Designing a nanobody against a gammaproteobacterial helix-turn-helix protein

The target was a helix-turn-helix domain-containing protein from Gammaproteobacteria, and the stretch used may be just one domain of it. The site was a mostly helical surface where leucines and alanines lay among polar and positively charged side chains. All structures and binding outcomes were computed, and none was measured.

Target sequence: MNVRESSLIAYDTLKTADLGRQEKQVLAGVALLIRTGQHTDGWVSRRQIAQLTGLETSTVAARTNSLIAAHRLVESEELTPCPVTGRNVHKVGLPASGGRAAA

Starting nanobody: QVQLQESGGGLVQPGGSLRLSCIASGRTDSIIVMGWFRQVPGKERTFVSGIFLANDYPYYVNSVKGRFTISRDRAKNTVYLQMNSLKPEDTAVYYCAAQLDVSAPFYWGQGTQVTVSS

Predicted starting complex, target first:
């Protein structure tokens, strides 16, 4: 999938109203972690999301994977230490904030 | 599409307590998270506490854990912040905030002043 097709999917079809309850909690958790400075360059770990939202770790993993497939989250290419566990993990972040984020 | 109205601020002595309230109106069924930020003049707003409405799960910054308790009354669309053991460094304007859509800015109330001083 090229960037243009992904952008159309991300910009036209994705609203929080169309997401399941736990997907909304995960997205809101990521935004809050970023807002409160609990991130590295916009990246947060799944364990941070679980601690913030109260969702179980397995639930967070499943919902982040669904959100990545839906282009509502992005996963880091690099492994970096999770601030909760100390282990190197792929982190997640919000998609690039070009004109769409202003909407 | 959401309006927030805070109340409950005031002047208290160190060690005292206050309970802040935030009433939400409008599209309240779409709110994912409600919470509290605070701001000292000349500085940016900083997060204090929030509550995820789907599971009533509270979250606190470390500086207020054990002293502050966030809760809500679903019937009144109201979120409370019980602030105990108040310290002078808790002095700030407290803002209620609501998140409806991750891609949009928070909705904010007008703020309520909390002053902790002898």
């Amino acid at each position: 999938m090229n960037v243009r097709e992904s952008s159309l999917i991300a910009y036209d079809t994705l609203k929080t109203a169309d997401l399941g309850r736990q997907e909304k909690q995960v997205l809101a958790g990521v935004a809050l972690l970023i807002r409160t400075g609990q991130h590295t360059d916009g990246w947060v770990s799944r364990r941070q999301i679980a601690q913030l939202t109260g969702l179980e770790t397995s639930t967070v993993a499943a919902r982040t994977n669904s959100l990545i497939a839906a282009h509502r989250l992005v996963e880091s290419e690099e492994l970096t230490p999770c601030p909760v566990t100390g282990r190197n993990v792929h982190k997640v972040g919000l998609p690039a904030s070009g004109g769409r984020a202003a909407a | 599409q959401v309006q927030l109205q805070e109340s409950g601020g005031g002047l208290v002595q160190p060690g005292g307590s206050l309970r802040l309230s935030c009433i939400a109106s409008g599209r309240t069924d779409s709110i994912i998270v409600m919470g509290w930020f605070r701001q000292v003049p000349g500085k940016e707003r900083t997060f204090v506490s929030g509550i995820f409405l789907a599971n009533d799960y509270p979250y606190y910054v470390n500086s207020v854990k054990g002293r502050f308790t966030i809760s809500r009354d679903r019937a009144k669309n109201t979120v409370y912040l019980q602030m105990n053991s108040l310290k002078p460094e808790d002095t700030a304007v407290y803002y209620c905030a609501a998140q409806l859509d991750v891609s949009a800015p928070f909705y904010w109330g007008q703020g309520t002043q909390v002053t902790v001083s002898s």

Numbering ran sequentially along each chain, without an antibody scheme. At the start, the nanobody's CDR1 loop lay against the target's Lys24 and Ala28, CDR2 ran from Arg21 and Gln25 across to Leu52 and Thr53, and CDR3 reached a nonpolar patch around Leu27. Every change was made in the nanobody, and each design was built on and compared with the best so far, the working design.

Design 1 changed isoleucine 32 to proline, and tyrosine 57, tyrosine 59 and serine 103 to aspartate. Ile32 had touched the target's Lys24 and Ala28, both tyrosines had rested on its Leu52, and Tyr59 had hydrogen-bonded to its Gln38. Ser103 had no stable partner. Binding was predicted to weaken sharply, and no reliable pose emerged. Replacing rings with charges beside a leucine may have contributed.

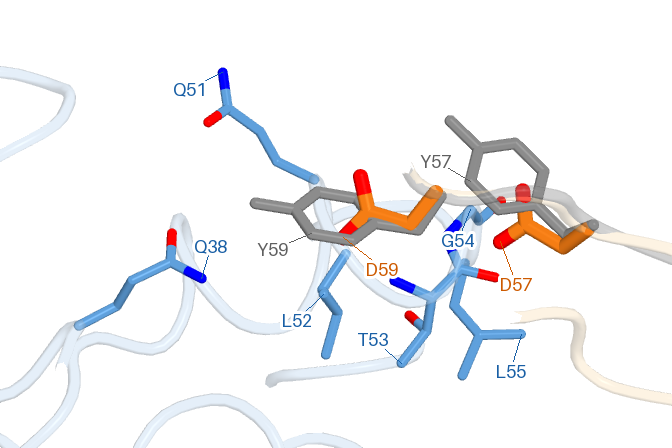
Tyrosines 57 and 59 to aspartate, overlaid on the earlier pose near the target's Gln38 and Leu52, with old side chains gray, new ones orange and target residues blue. Throughout, dashed lines are the polar contacts of just the one model drawn; only those that persist from model to model count as bonds in the text.

Design 2 changed tyrosine 57, which had covered the target's Leu52, Thr53 and Gly54, to arginine, and the unengaged serine 103 to alanine. Affinity was expected to fall steeply. Arg57 hydrogen-bonded to the target's Gln51 backbone but left Leu52, while Ala103 met its Tyr11 and Leu14. The new contacts perhaps failed to repay the lost ring packing.

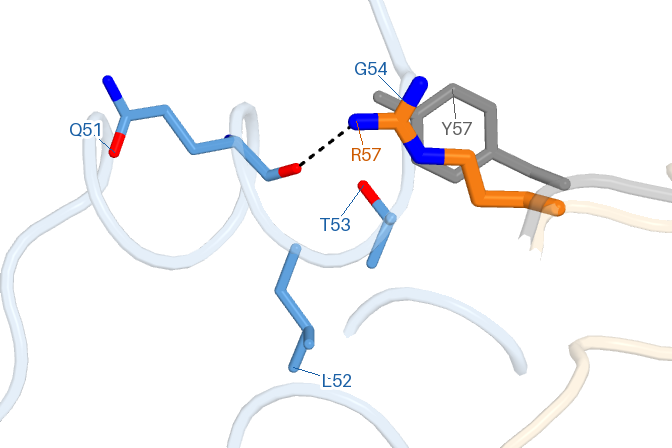
Tyrosine 57 to arginine, beside the target's Gln51 through Gly54.

Design 3 changed phenylalanine 52 to tyrosine, tyrosine 59 to valine, leucine 100 to aspartate and serine 103 to glycine. Phe52 had lain against the target's Gln25, Leu52 and Thr53, and Tyr59 against its Gln38 and Leu52; the other two contributed little contact. This nanobody was predicted to bind far more weakly. It could not be placed with confidence, though valine would be unable to keep Tyr59's hydrogen bond.

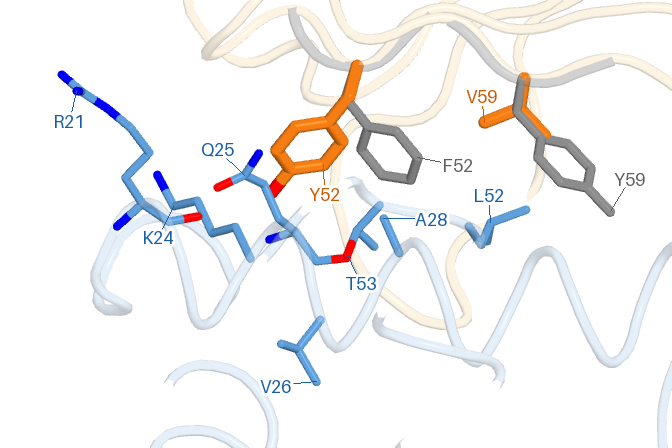
Phenylalanine 52 to tyrosine and tyrosine 59 to valine, overlaid on the earlier pose near the target's Gln25 and Leu52.

Design 4 changed aspartate 101 to histidine and valine 102 to tryptophan. Asp101 had touched the target's Thr16, and Val102 had nestled among its Leu27, Ala28, Ala31 and Leu94. The pair was expected to reduce affinity. His101 only grazed Thr16, and Trp102 kept the leucines but lost the alanines, suggesting that the large ring sat less snugly.

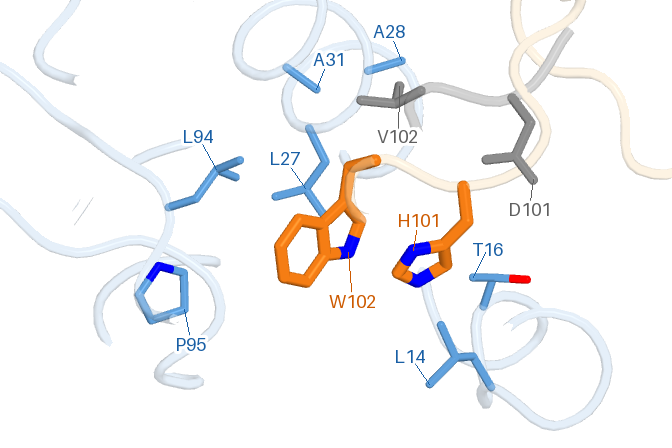
Valine 102 to tryptophan and aspartate 101 to histidine, near the target's Thr16, Leu27 and Leu94.

Design 5 changed phenylalanine 52 to threonine and tyrosine 57 to leucine. Both rings had pressed on the target's Leu52 and Thr53. A large loss of binding was predicted, with no dependable pose. The smaller side chains may have left that surface poorly covered.

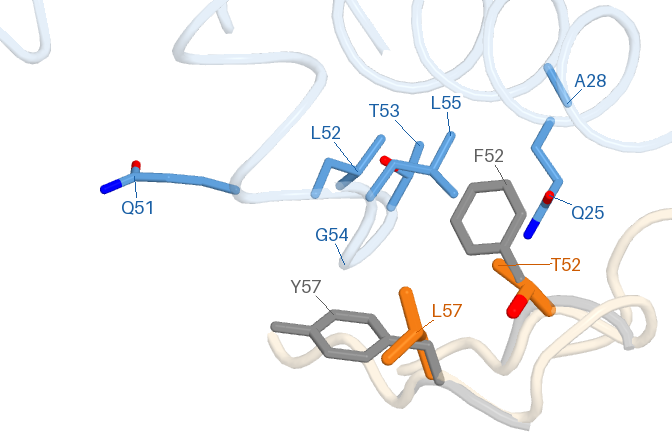
Tyrosine 57 to leucine and phenylalanine 52 to threonine, overlaid on the earlier pose by the target's Leu52 and Thr53.

Design 6 changed alanine 54 to threonine and asparagine 55 to tyrosine. Ala54 had touched the target's Arg21 and Gln25, while Asn55 had hydrogen-bonded to its Gln25 and Thr53 backbone. These changes were predicted to weaken binding greatly. The pose was uncertain, but a bulky tyrosine seemed unlikely to reproduce asparagine's short polar bridge.

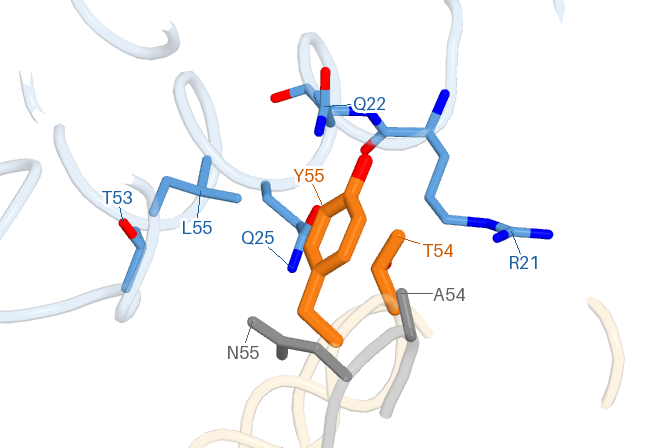
Asparagine 55 to tyrosine and alanine 54 to threonine, overlaid on the earlier pose near the target's Arg21, Gln25 and Thr53.

Design 7 changed asparagine 55, the bridge between the target's Gln25 and Thr53, to alanine, and valine 102, on the target's Leu27 patch, to isoleucine. Expected affinity dropped far below the working design's, and the model settled on no convincing arrangement. Lost hydrogen bonds, crowding of the patch or both could have been responsible.

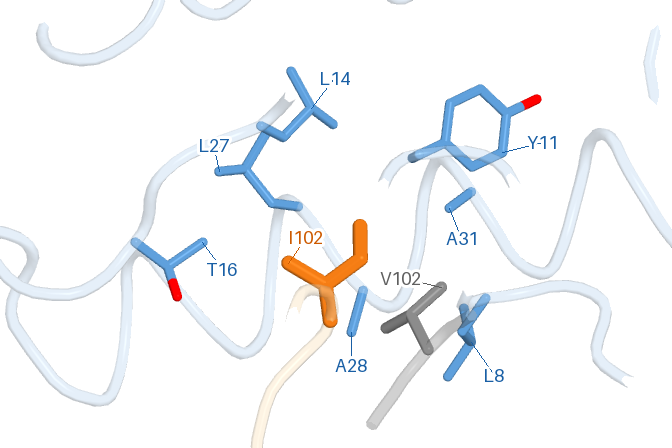
Valine 102 to isoleucine, near the target's Leu27, Ala28 and Ala31.

Design 8 changed valine 33 to isoleucine, phenylalanine 52 to leucine, tyrosine 59 to serine and valine 102 to phenylalanine. Val33 had merely brushed the target's Ala28, Phe52 and Tyr59 had shared its Leu52, and Val102 had occupied its Leu27 patch. Much weaker binding was predicted. With no trustworthy pose and so much altered, the cause could not be isolated.

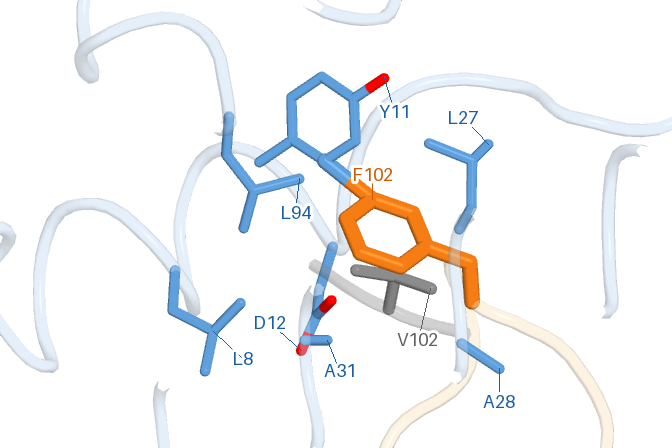
Valine 102 to phenylalanine, near the target's Leu27, Ala31 and Leu94.

Design 9 changed isoleucine 32 to leucine and valine 102 to isoleucine. The old residues had met the target's Ala28, with Ile32 also touching its Lys24. Conservative as they were, the changes were expected to reduce affinity severely and gave no reliable pose. Side-chain shape apparently mattered here beyond hydrophobicity alone.

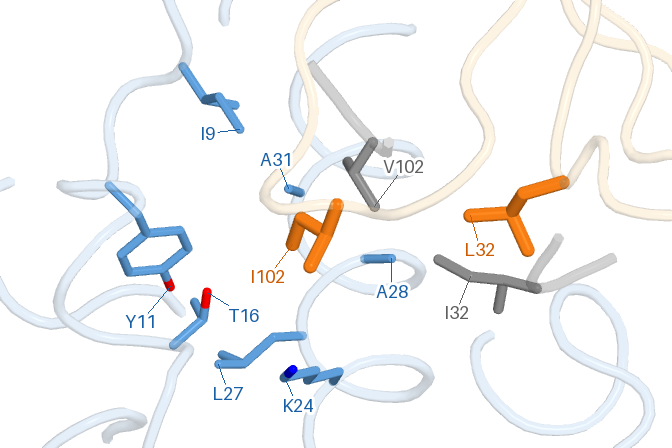
Valine 102 to isoleucine and isoleucine 32 to leucine, around the target's Lys24, Leu27 and Ala28.

Design 10 changed alanine 54 to valine and phenylalanine 106 to tryptophan. Ala54 had sat against the target's Arg21 and Gln25, and Phe106 had scarcely reached its Leu32. The combination was predicted to strengthen binding and became the working design. Val54 rested on Arg21, while Trp106 and the nanobody's Phe52 now both pressed on Leu32. Better burial of that leucine was a plausible reason.

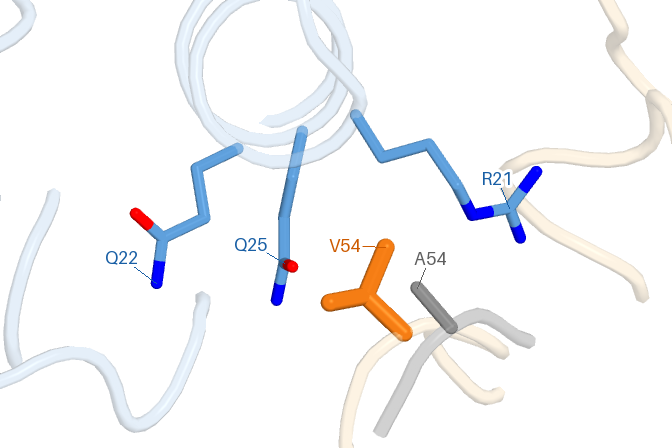
Alanine 54 to valine, beside the target's Arg21, Gln22 and Gln25.

Design 11 changed phenylalanine 52 to leucine and tyrosine 57 to phenylalanine. Phe52 now spanned the target from Gln25 and Leu32 to Thr53, and Tyr57 hydrogen-bonded to the target's Gln51 backbone. The result was predicted to bind much more weakly, without a credible pose. Losing the tyrosine hydroxyl or the broad ring at 52 may have mattered.

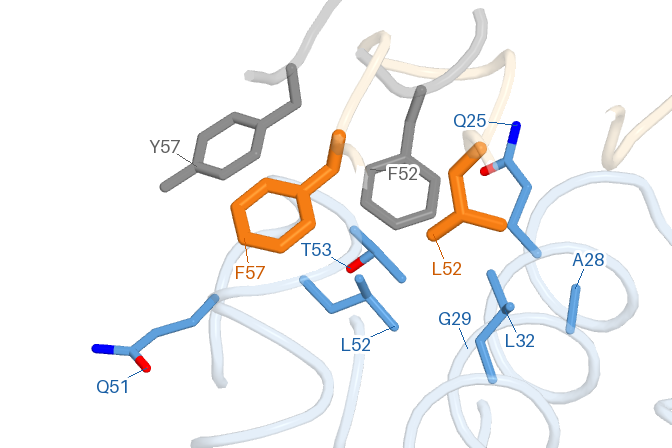
Phenylalanine 52 to leucine and tyrosine 57 to phenylalanine, near the target's Gln25, Leu32 and Gln51.

Design 12 changed leucine 100, which skimmed the target's Lys24, to phenylalanine, and serine 103, still without a partner, to lysine. Lower affinity was expected. Phe100 added no real contact, and Lys103 came up against the target's Arg72, where the positive charges probably repelled each other.

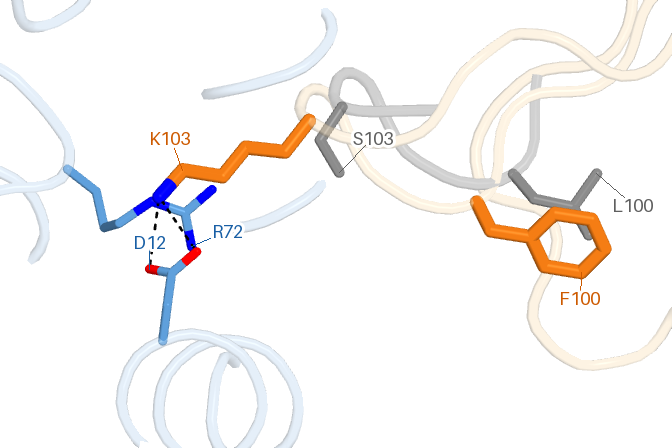
Serine 103 to lysine and leucine 100 to phenylalanine, with the target's Asp12 and Arg72.

Design 13 changed glutamine 99 to phenylalanine and alanine 104 to leucine. Gln99 had just brushed the target's Ala28, and Ala104 had no lasting contact. This nanobody was predicted to bind more tightly, so both changes were carried forward. Phe99 lay on the target's Ala28 and Ala31, whose small side chains likely left room for a ring. Leu104 found no steady partner in this pose.

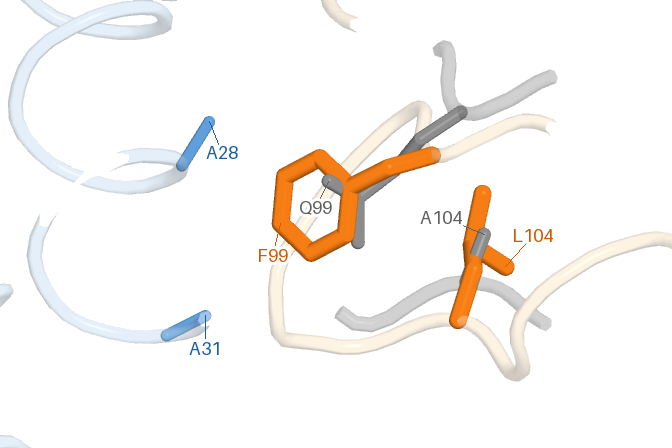
Glutamine 99 to phenylalanine and alanine 104 to leucine, with the target's Ala28 and Ala31.

Design 14 changed isoleucine 32 to leucine and asparagine 55 to aspartate. Ile32 had been touching the target's Lys24 and Gln25, and Asn55 still bridged its Gln25 and Thr53. Predicted binding weakened greatly. The new leucine turned toward the target's Thr16 and Ala28, and Asp55 kept only the bond to Gln25. The nanobody's Phe52 and Tyr57 lost contacts too, suggesting that CDR2 had loosened.

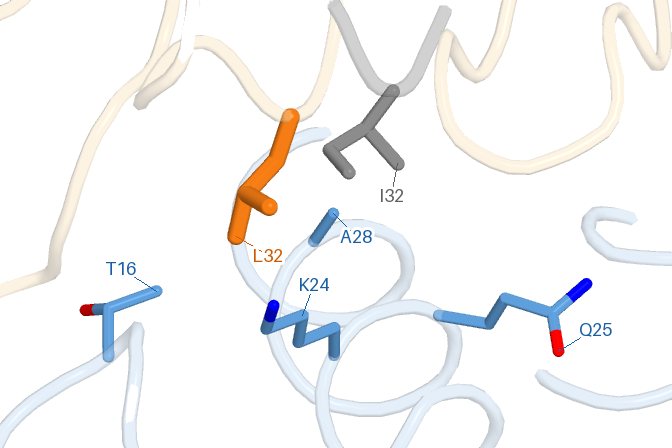
Isoleucine 32 to leucine, among the target's Thr16, Lys24, Gln25 and Ala28.

Design 15 changed isoleucine 32, on the target's Lys24 and Gln25, to leucine, and tyrosine 57, on its Leu52 through Gly54, to arginine. A steep fall in affinity was expected. Arg57 hydrogen-bonded along the target's backbone from Gln51 to Thr53, but the nanobody's residues 32, 52 and 55 all lost interactions with the target's Gln25, which may have outweighed that gain.

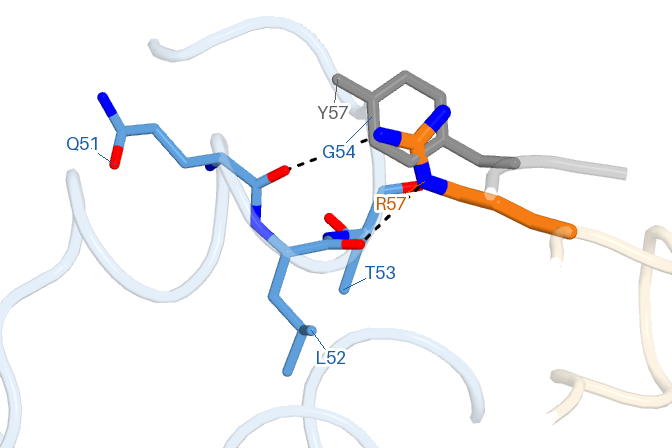
Tyrosine 57 to arginine, alongside the target's Gln51, Leu52, Thr53 and Gly54.

Design 16 changed asparagine 55 to aspartate and tyrosine 57 to arginine. Asn55 had linked the target's Gln25 and Thr53, and Tyr57 had covered its Leu52 through Gly54. The changes were predicted to weaken binding. Arg57 again bonded to the target's backbone, but Asp55 made only glancing contact, so the lost bridge was a possible cost.

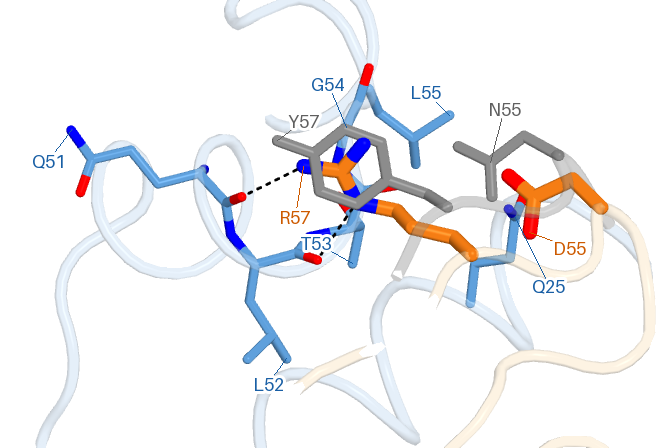
Tyrosine 57 to arginine and asparagine 55 to aspartate, near the target's Gln25 and Gln51 through Gly54.

Design 17 changed phenylalanine 52 to isoleucine, asparagine 55 to aspartate, tyrosine 57 to arginine and proline 105 to aspartate. The CDR2 residues had jointly held the target's Gln25, Leu52 and Thr53, while Pro105 had no stable contact. The set was expected to enhance affinity and became the working design. The pose shifted, putting Ile52 and the nanobody's Val33 on the target's Ala28 and Leu32. Asp55 hydrogen-bonded to the target's Gln25, and Arg57 to its Leu52 and Thr53 backbone; Asp105 stayed free. Compared with design 16, Ile52, Asp105 or both made the difference, perhaps by letting the nanobody reseat.

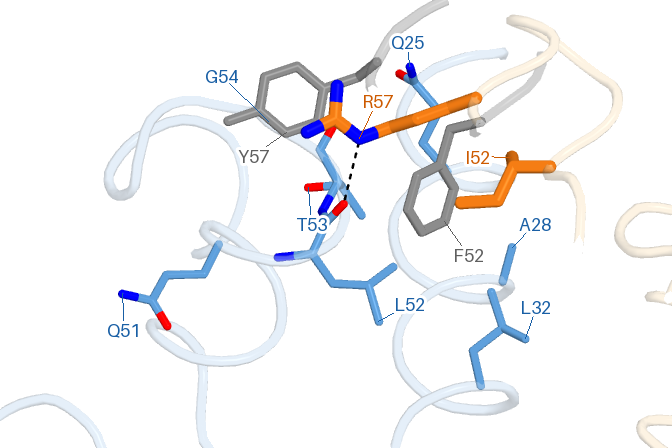
Phenylalanine 52 to isoleucine and tyrosine 57 to arginine, near the target's Ala28, Leu32, Leu52 and Thr53.

Design 18 changed aspartate 55 to asparagine, aspartate 101 to serine, leucine 104 to alanine and tryptophan 106 to phenylalanine. On the target, Asp55 had bonded to Gln25, Asp101 had met Leu19 and Arg72, Leu104 had by now settled among Leu27, Arg72 and Pro95, and Trp106 had covered Ala31 and Arg35. Far weaker binding was predicted. Asn55 and Ala104 made only faint contact, Ser101 lost Leu19, and Phe106 lost Ala31. These losses probably added up.

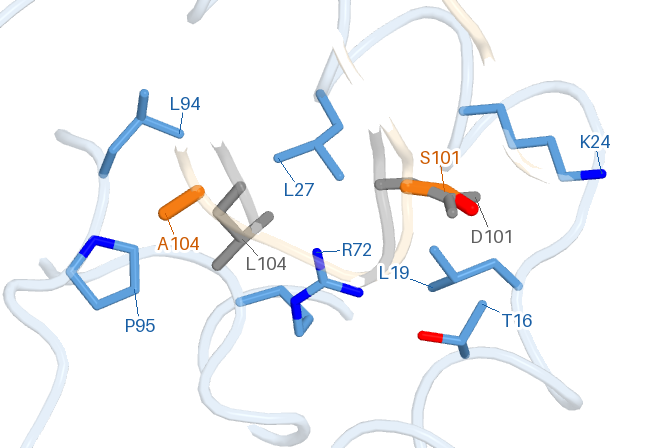
Leucine 104 to alanine and aspartate 101 to serine, near the target's Leu19, Leu27, Arg72 and Pro95.

Design 19 changed isoleucine 32, which touched the target's Lys24, Leu27 and Ala28, to valine, and the unengaged serine 103 to threonine. Predicted affinity was essentially unchanged, and the working design stayed as it was. Val32 gave up only Leu27, and Thr103 remained free. Valine branches as isoleucine does, which may have preserved the fit.

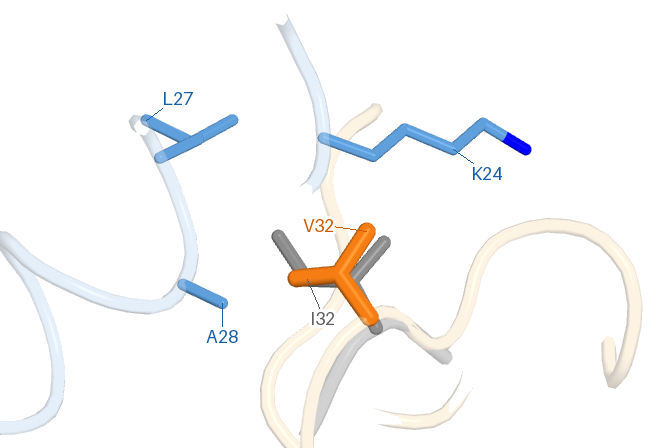
Isoleucine 32 to valine, against the target's Lys24, Leu27 and Ala28.

The best overall was design 17, which also carried the changes from designs 10 and 13. Its interface was confidently modelled, and it was predicted to bind far more tightly than the starting nanobody.

Final nanobody: QVQLQESGGGLVQPGGSLRLSCIASGRTDSIIVMGWFRQVPGKERTFVSGIILVDDRPYYVNSVKGRFTISRDRAKNTVYLQMNSLKPEDTAVYYCAAFLDVSLDWYWGQGTQVTVSS

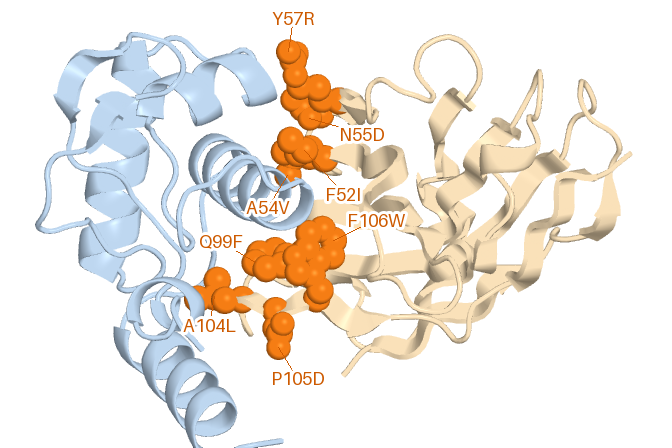
The whole final complex, with the target pale blue, the nanobody pale orange and side chains that differ from the start as orange spheres.

What did this target want? The predictions favored nonpolar cover over its Leu27, Ala28, Ala31 and Leu32. The nanobody supplied branched side chains at 32, 33, 52 and 104, and rings at 99 and 106, with Trp106 also lying against the target's Arg35. Around that core, the favored design placed Val54 on the target's Arg21 and Asp101 by its Leu19 and Arg72. It used hydrogen-bonding side chains at 55, 57 and 59 for the target's Gln25, its Leu52 and Thr53 backbone, and its Gln38, respectively.

The predictions disfavored designs with leucine or proline at nanobody position 32, a larger residue at 102, a lysine near the target's Arg72, or a replacement for Tyr59, although each came with other changes. Above all, they favored treating CDR2 as a unit: Asp55 and Arg57 were predicted to help only in the company of Ile52 and Asp105, in a shifted pose.